# Fitting a minibinder to the strand and helices of a RelE/ParE toxin

A surface that mixes charged side chains, small hydrophobic patches and exposed backbone is awkward to bind, because a partner must cover the nonpolar parts while compensating every polar group it takes out of water. That was the problem posed by this target, a bacterial RelE/ParE family toxin from a type II toxin-antitoxin system. All structures and changes in binding described here were computed, not measured.

Target sequence: MSEGPPSPSYEIRVERAAAKALAKRVRQEDAERIRRAIDDLAAEPRPPQSIELRGREGRRLRVGDYRVIYEVDDDELIVTVLGVGHRRDVYR

Starting minibinder, 83 residues: EKKSVLKITFDNGIRVVFKDPSPEDIEDLKNFVKKMSGKKGVKHIKVETSIGPIEITIKDLDEIFKILDELKEEIKKEKEKKQ

In silico complex, binder last:
């Protein structure tokens, strides 16, 4: 069986703020887990671990003690990761 | 001339874009790449600069850092020339 994945995949873009958060404030093991979770968004942008943000555009993906804030553009097939934070640092 | 766009595309299609990066942003980006490569690493990293795309495999991490260091020095020189 040599066929690749049949479904279209989303392009994933990581904004500067999210990349800097991953670089500076996330341990390597957590960063790997977050990377895999973000990678999985390409095939399934609305997984069960993700919910819509209240009162604003975008979604929140839970990965362990971290939250990934992102938006999905179904017309362009783009997922844009806007931020990564520890659940305690993401204050209401 | 004034706008540099640094794009890193990982093997799995994830992209990071820094528009008009500072020298500090370059250092943060190096740490980001190191963390995202992990123990198993990323099989393929593509770096796009204002000069053009540069594709680098995981076994060339030192080469990526060398390119990023060169970009950082270019950014510093541009700021010094404006004085």
């Amino acid at each position: 069986m040599s066929e690749g994945p049949p479904s279209p995949s989303y392009e994933i873009r990581v904004e500067r703020a999210a990349a800097k958060a991953l670089a500076k404030r996330v341990r390597q093991e957590d960063a790997e887990r977050i990377r895999r979770a973000i990678d999985d968004l390409a095939a399934e942008p609305r997984p069960p671990q993700s919910i819509e943000l209240r009162g604003r555009e975008g979604r929140r993906l839970r990965v362990g003690d971290y939250r990934v804030i992102y938006e999905v553009d179904d017309d362009e097939l783009i997922v844009t990761v806007l931020g990564v934070g520890h659940r305690r640092d993401v204050y209401r | 001339e004034k706008k540099s766009v640094l794009k890193i595309t990982f093997d799995n299609g994830i992209r990071v874009v820094f528009k008009d990066p500072s020298p500090e942003d370059i250092e943060d980006l190096k740490n980001f790449v190191k963390k995202m490569s992990g123990k198993k690493g990323v099989k393929h990293i593509k770096v796009e600069t204002s000069i053009g795309p540069i594709e680098i495999t995981i076994k060339d991490l030192d080469e990526i850092f060398k390119i990023l260091d060169e970009l950082k020095e270019e950014i510093k020189k541009e700021k010094e020339k404006k004085q």

In the starting model, the binder's second strand paired with the target backbone at I12 and V14, while its first helix lay across target residues from R16 to R35. Each mutant was made from, and compared with, the current lead, meaning the best design up to that point. Residues belong to the binder unless assigned to the target.

## The loops and the aromatic contacts

The replacement V42D changed a loop valine that had no lasting contact with the target. The mutant was predicted to be better able to bind, and it became the current lead. D42 formed a salt bridge with target R35, and K35 gained contacts with target Q28. Giving that arginine an acidic partner probably accounted for the gain.

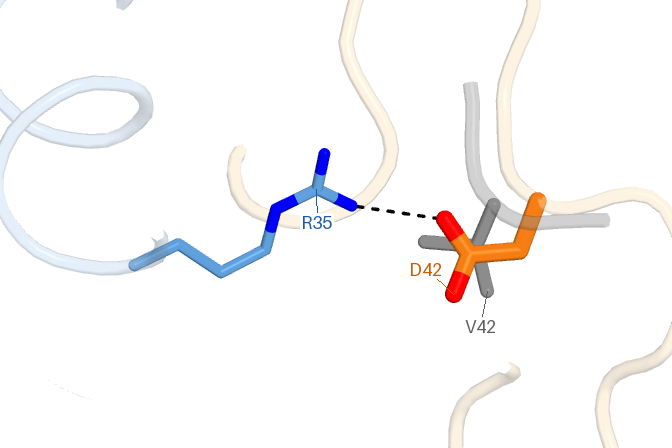
V42D beside target R35, with the old side chain gray, the new one orange and the target's residues blue. Only one of the repeated predictions is pictured each time, with dashes for its possible hydrogen bonds; the text goes by what most predictions agree on, which may be fewer bonds.

F18I replaced a ring on the second strand that rested against target R16, A19 and K20. The prediction classed it as strongly affinity-reducing, and the mutant could not be placed reliably on the target. A shorter, branched isoleucine presumably could not cover the alanine and the aliphatic stems of its basic neighbours as a flat ring did.

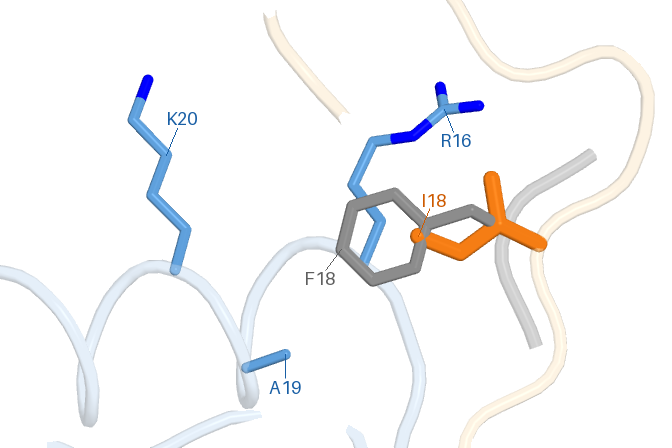
F18I with target R16, A19 and K20.

In N12G+I14K+K19L+F32Y, the original N12 grazed target R35 and D39, I14 lay against target I12, K19 made a backbone hydrogen bond to target R16, and F32 covered target A19 and L22. With these installed, the binder was expected to be far inferior. No dependable complex emerged. Adding a charge and a hydroxyl at hydrophobic contacts may have been costly, but the effects could not be separated.

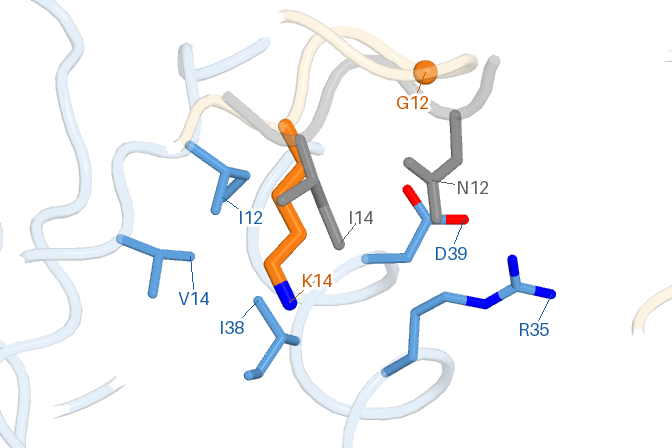
I14K and N12G, laid onto the earlier design's pose, with target I12, V14, R35, I38 and D39.

D20W+K35M changed a loop aspartate that brushed target R16 and a helix lysine that hydrogen-bonded to the backbone of target L22, A23 and V26. The pair was predicted to leave the binder much less able to bind, and its position on the target became uncertain. I suspected K35M, since methionine has no ammonium group to offer backbone carbonyls, although the bulky tryptophan could have contributed.

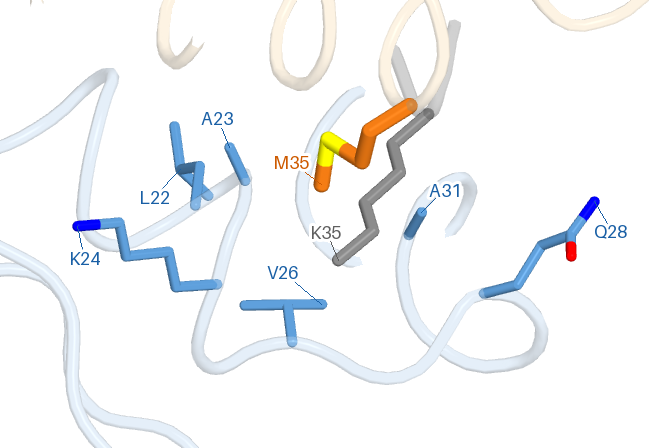
K35M with target L22, A23, K24, V26, Q28 and A31.

## Around the paired strands

Next came R15M+K19R+S37R+D42T. R15 paired with the backbone of target I12 and V14 and formed a salt bridge with target E11. K19 bonded to target R16, S37 skimmed target R35, and D42 paired with that same arginine. The computed classification was affinity-reducing. M15 and R19 kept their backbone bonds, but both salt bridges disappeared and R37 found no steady partner. Losing the acid beside target R35 was a plausible cause.

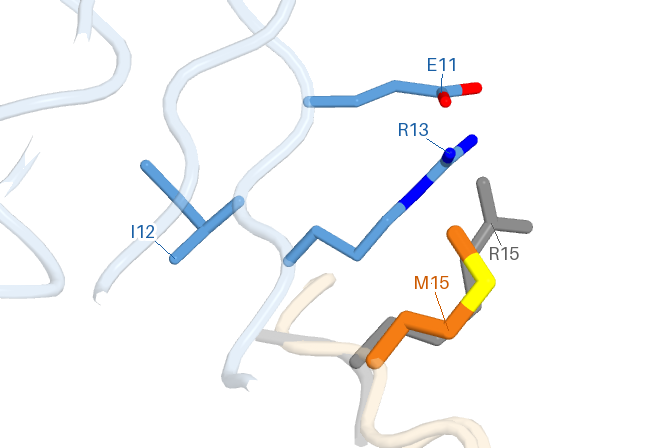
R15M with target E11, I12 and R13.

R15A+D25A removed the arginine that reached target E11 and a helix aspartate that bridged target R16 and K20. With both alanines installed, the binder was predicted to be far inferior, and no trustworthy arrangement was found. Because strand pairing uses backbone atoms that alanine retains, the likelier cost was leaving two basic target residues without D25.

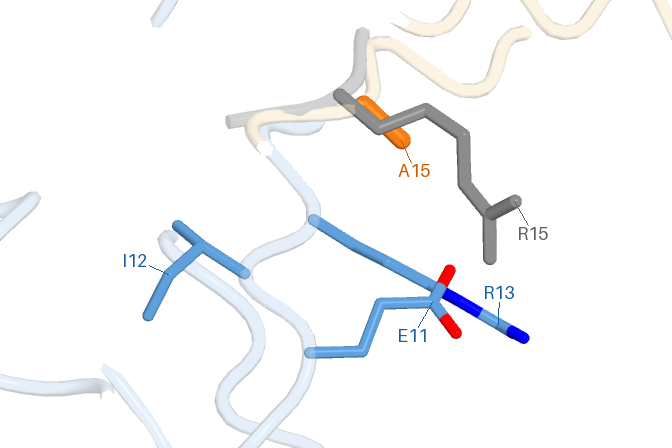
R15A with target E11, I12 and R13.

I14L+K39G altered the strand isoleucine against target I12 and a loop lysine that only just reached target E32. The mutant was modelled as better able to bind, and both replacements were carried forward. L14 touched target V14 as well as I12, M36 settled against target L22 and A31, and G39 made no steady contact. Leucine's different branching may have fitted the patch better, though glycine could also have relaxed the loop.

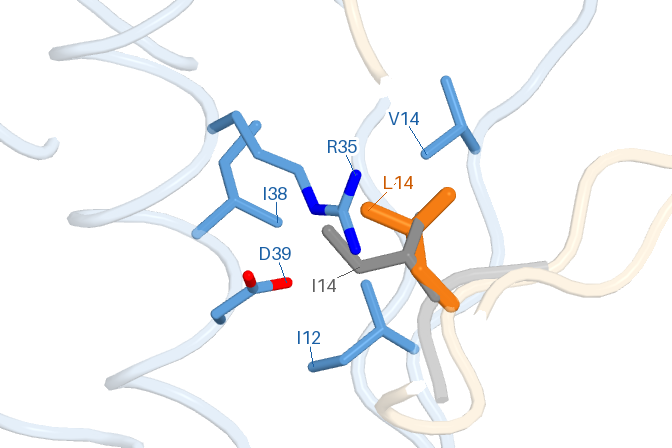
I14L with target I12, V14, R35, I38 and D39.

R15M+E24I+F32D changed the partner of target E11, a glutamate at the fringe of target K20, and the ring now covering target V14, A19 and L22. It was classed computationally as strongly affinity-reducing, with no reliable bound structure. The most obvious liability was F32D, which would have pressed a carboxylate against three nonpolar side chains.

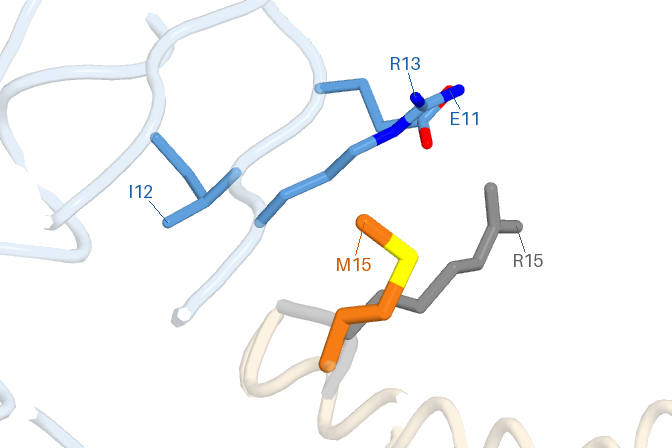
R15M, laid onto the earlier design's pose, with target E11, I12 and R13.

R15S came alone, removing an arginine that paired with target E11 but also sat near the like charge of target R13. With serine installed, the binder was expected to be roughly equivalent, and the current lead stayed. The backbone bonds to target I12 and V14 survived, while the salt bridge and the M36 contact with target A31 went. The arginine's attraction and repulsion may have nearly cancelled.

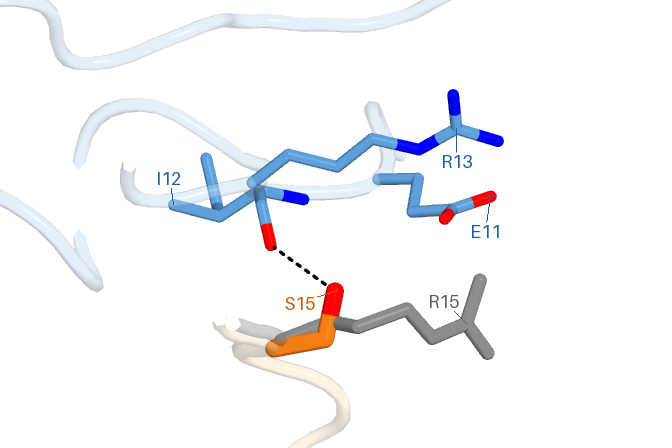
R15S with target E11, I12 and R13.

R15S+V16T+I58K combined that serine with changes to a valine lying against target V14 and a fourth-strand isoleucine outside the interface. The combination was predicted to leave the binder better able to bind, and it became the current lead. S15 kept the strand pairing, K58 made no steady contact, and T16 still touched target V14 while adding a hydrogen bond to its backbone. Threonine, shaped like valine but bearing a hydroxyl, was the likeliest contributor, although it was never tested alone.

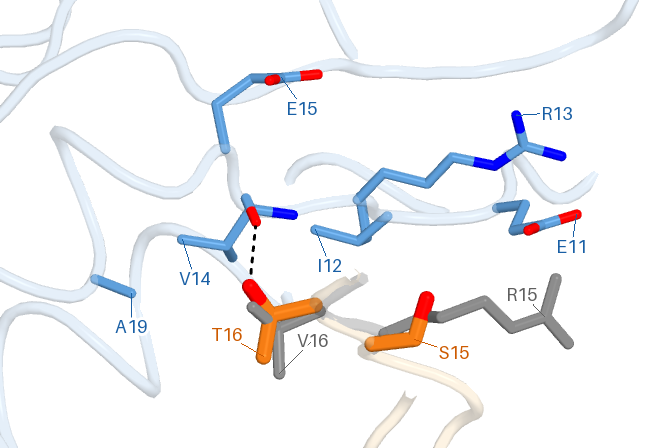
R15S and V16T with target E11, I12, R13, V14, E15 and A19.

## Facing the target's helices

F10Q+D42Y replaced two neighbours of target R35, a first-strand ring that brushed it and the aspartate that paired with it. The prediction was strongly affinity-reducing. Neither new residue held a target contact, and M36 came away from target L22 and A31. This fitted a useful role for the D42 salt bridge, though removing F10 may also have disturbed the binder's own packing.

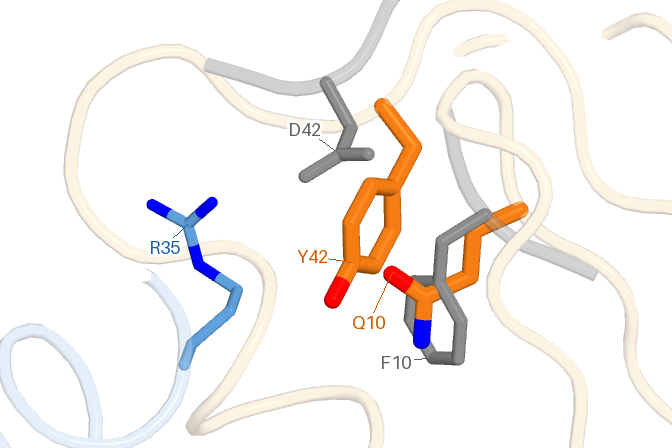
D42Y and F10Q with target R35.

N12L+D28N+K35R changed the asparagine near target R35 and D39, an aspartate bridging target K20 and K24, and the lysine bonded to the target backbone. With these installed, the binder was expected to be inferior. L12 lay against target D39, and the new arginine kept the backbone bonds but lost touch with target A31. N28 still met both target lysines without forming salt bridges, so the missing charge was a reasonable suspect.

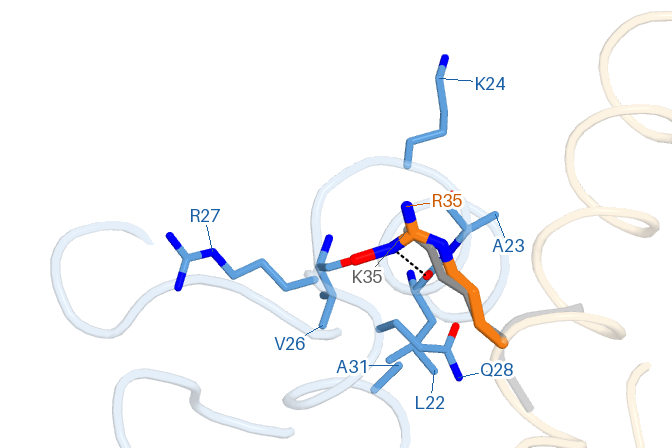
K35R with target L22, A23, K24, V26, R27, Q28 and A31.

In D11I+L14R+D25E+K34A, the original D11 had no steady contact, L14 covered target I12 and V14, D25 bridged target R16 and K20, and K34 grazed target Q28. The mutant was predicted to be less able to bind. R14 gained a salt bridge to target D39 but approached the positive target R35. E25 kept its bridges, while D28 lost the one to target K20. Repulsion and a disturbed charge network may have outweighed the new pairing.

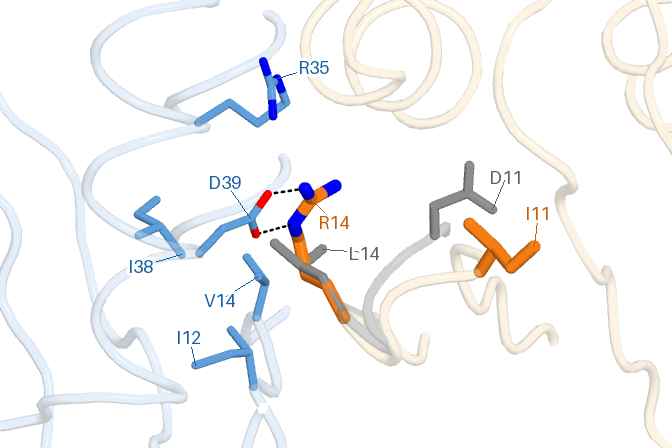
L14R and D11I with target I12, V14, R35, I38 and D39.

N12E+L14Y altered the loop residue skimming target R35 and D39 and the leucine on target I12 and V14. Its computed classification was affinity-reducing. Y14 retained the hydrophobic contacts, but E12 found no partner and D42 lost its bridge to target R35. The glutamate may have been repelled by target D39, or the larger ring may have displaced its neighbours.

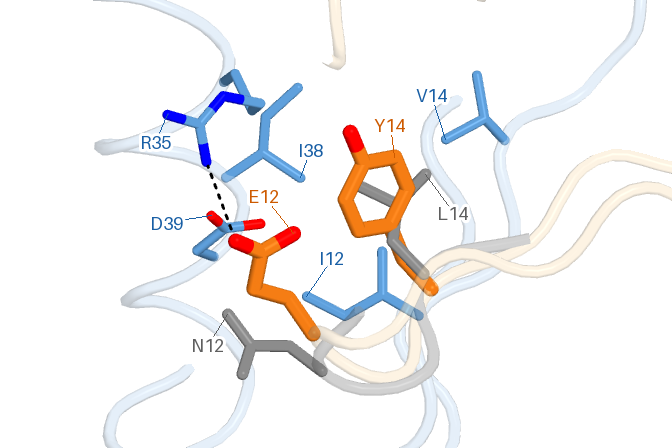
L14Y and N12E with target I12, V14, R35, I38 and D39.

L6V+N31T changed a first-strand leucine without target contacts and a helix asparagine resting on target A23. With both installed, the binder was predicted to be superior, and it became the current lead. T31 kept that contact, V6 made none, and F10 now lay against target R35. Threonine's methyl group may suit an alanine neighbour, but the contacts did not establish which replacement helped.

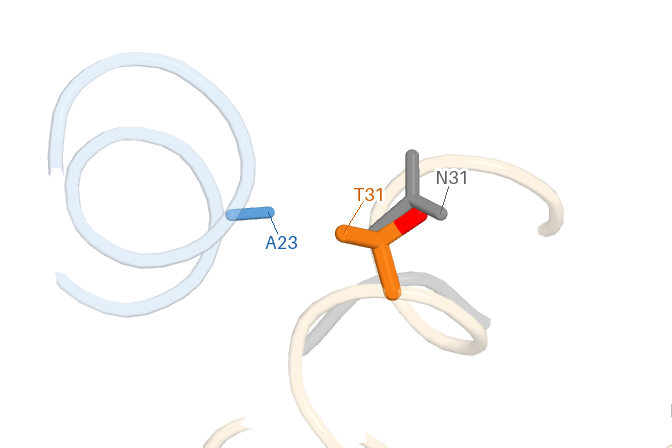
N31T with target A23.

S15D+D20Q+F32L+K35S involved the strand-pairing serine, the aspartate near target R16, the ring over target V14, A19 and L22, and the lysine bonded to target L22, A23 and V26. The prediction classed it as strongly affinity-reducing, and gave no credible binding geometry. Serine was probably too short to stand in for lysine, leucine covered less surface, and D15 may have been repelled by target E11.

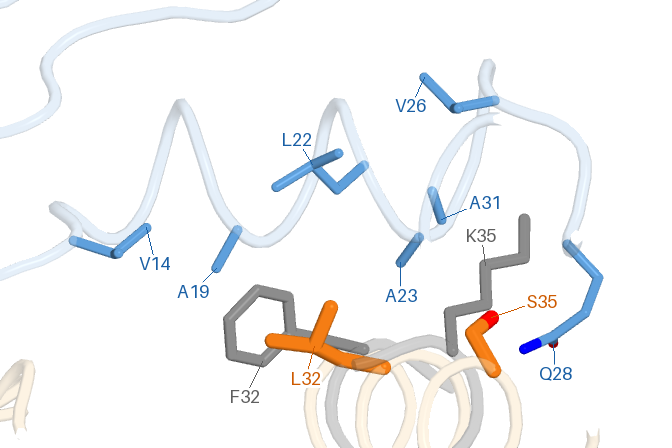
K35S and F32L, laid onto the earlier design's pose, with target V14, A19, L22, A23, V26, Q28 and A31.

## The rim and the outer surface

Of the residues replaced in K2P+N12S+E70K+K79L, only N12 held a target contact, by then a hydrogen bond to target D39. The mutant was modelled as better able to bind, and all four replacements were kept. S12 hydrogen-bonded to both target R35 and D39, while the others stayed clear of the target. A small hydroxyl that both donates and accepts plausibly suited this pair, although the distant replacements might have helped through the fold.

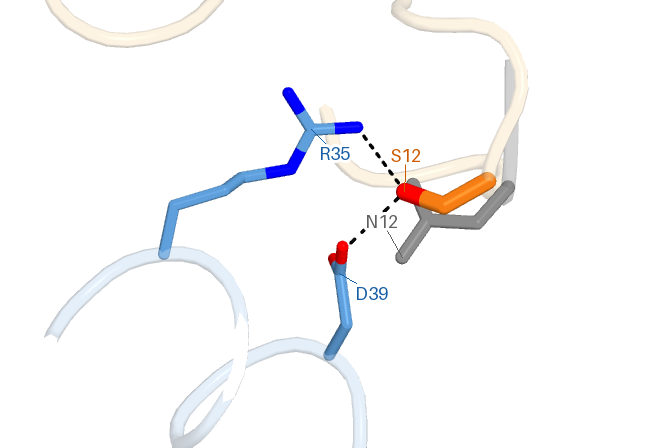
N12S with target R35 and D39.

S4N+V17E+K76E+E78D changed a strand valine that lightly met target V14 and three residues outside the interface. It was computed to be approximately affinity-neutral and was not adopted. E17 remained just as marginal and the others gained no contacts, which probably explained the indifference.

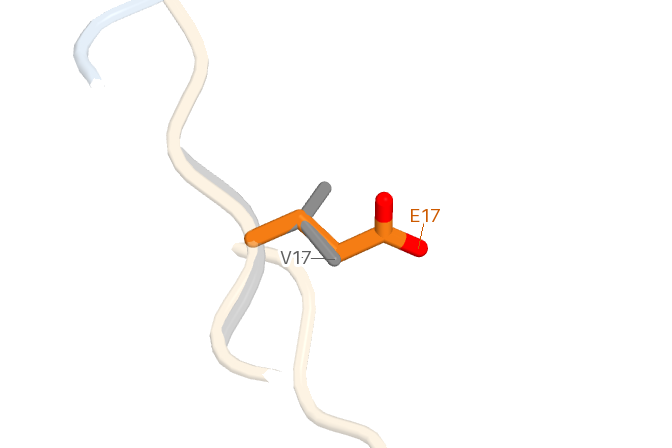
V17E, with no target residue close enough to be drawn.

K82N replaced a lysine at the end of the second helix that had no steady target contact. With asparagine installed, the binder was expected to be about equivalent, and the current lead stayed. N82 likewise made no contact, presumably leaving the interface undisturbed.

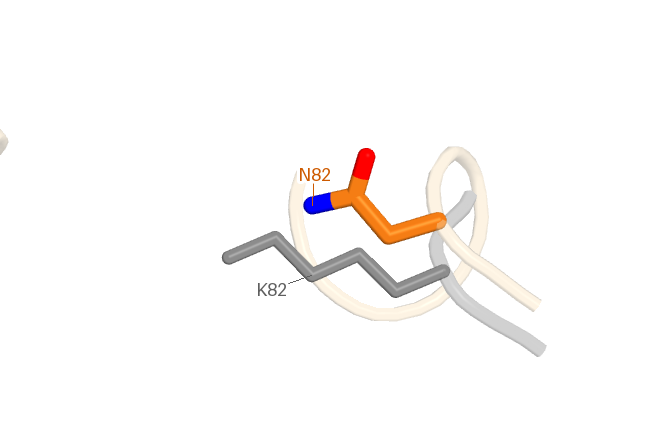
K82N, with no target residue close enough to be drawn.

## The interface as a whole

The best design was the lead established by K2P+N12S+E70K+K79L, which also carried V42D, I14L+K39G, R15S+V16T+I58K and L6V+N31T. Its predicted binding was far better than that of the starting design, and its interface was modelled with confidence.

Final sequence: EPKSVVKITFDSGLSTVFKDPSPEDIEDLKTFVKKMSGGKGDKHIKVETSIGPIEITKKDLDEIFKILDKLKEEIKKELEKKQ

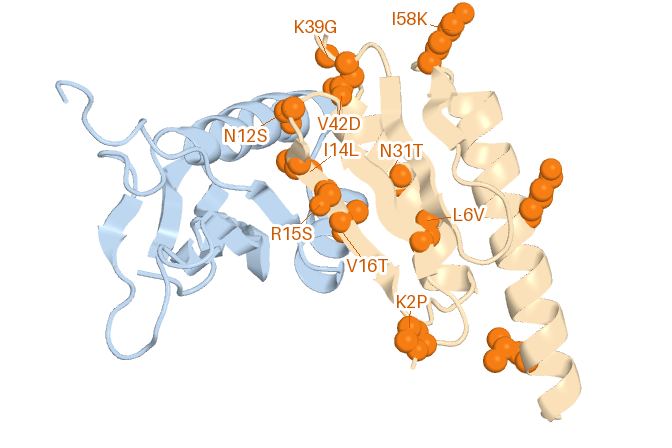
The whole final complex, with the target pale blue, the binder pale orange and side chains that differ from the start as orange spheres.

The predictions favored a binder that paired its second strand with target I12 and V14 and covered the adjoining hydrophobic surface. That meant leucine at position 14 and phenylalanines at 18 and 32, with F18 supported by a single replacement and F32 only by combinations. Position 15 served mainly through its backbone, so serine sufficed, while threonine at 16 offered an extra hydrogen bond.

Around that centre, the predictions favored acids at 25 and 28 facing target R16, K20 and K24, and a lysine at 35 donating hydrogen bonds to the backbone of target L22, A23 and V26. Target R35 was best accommodated by aspartate at 42 and a small hydroxyl at 12, with F10 and M36 alongside. The changes to avoid, mostly inferred from combined replacements, were shrinking the aromatic contacts, putting charge on the hydrophobic patch, neutralizing those acids and removing the side-chain donor at binder position 35.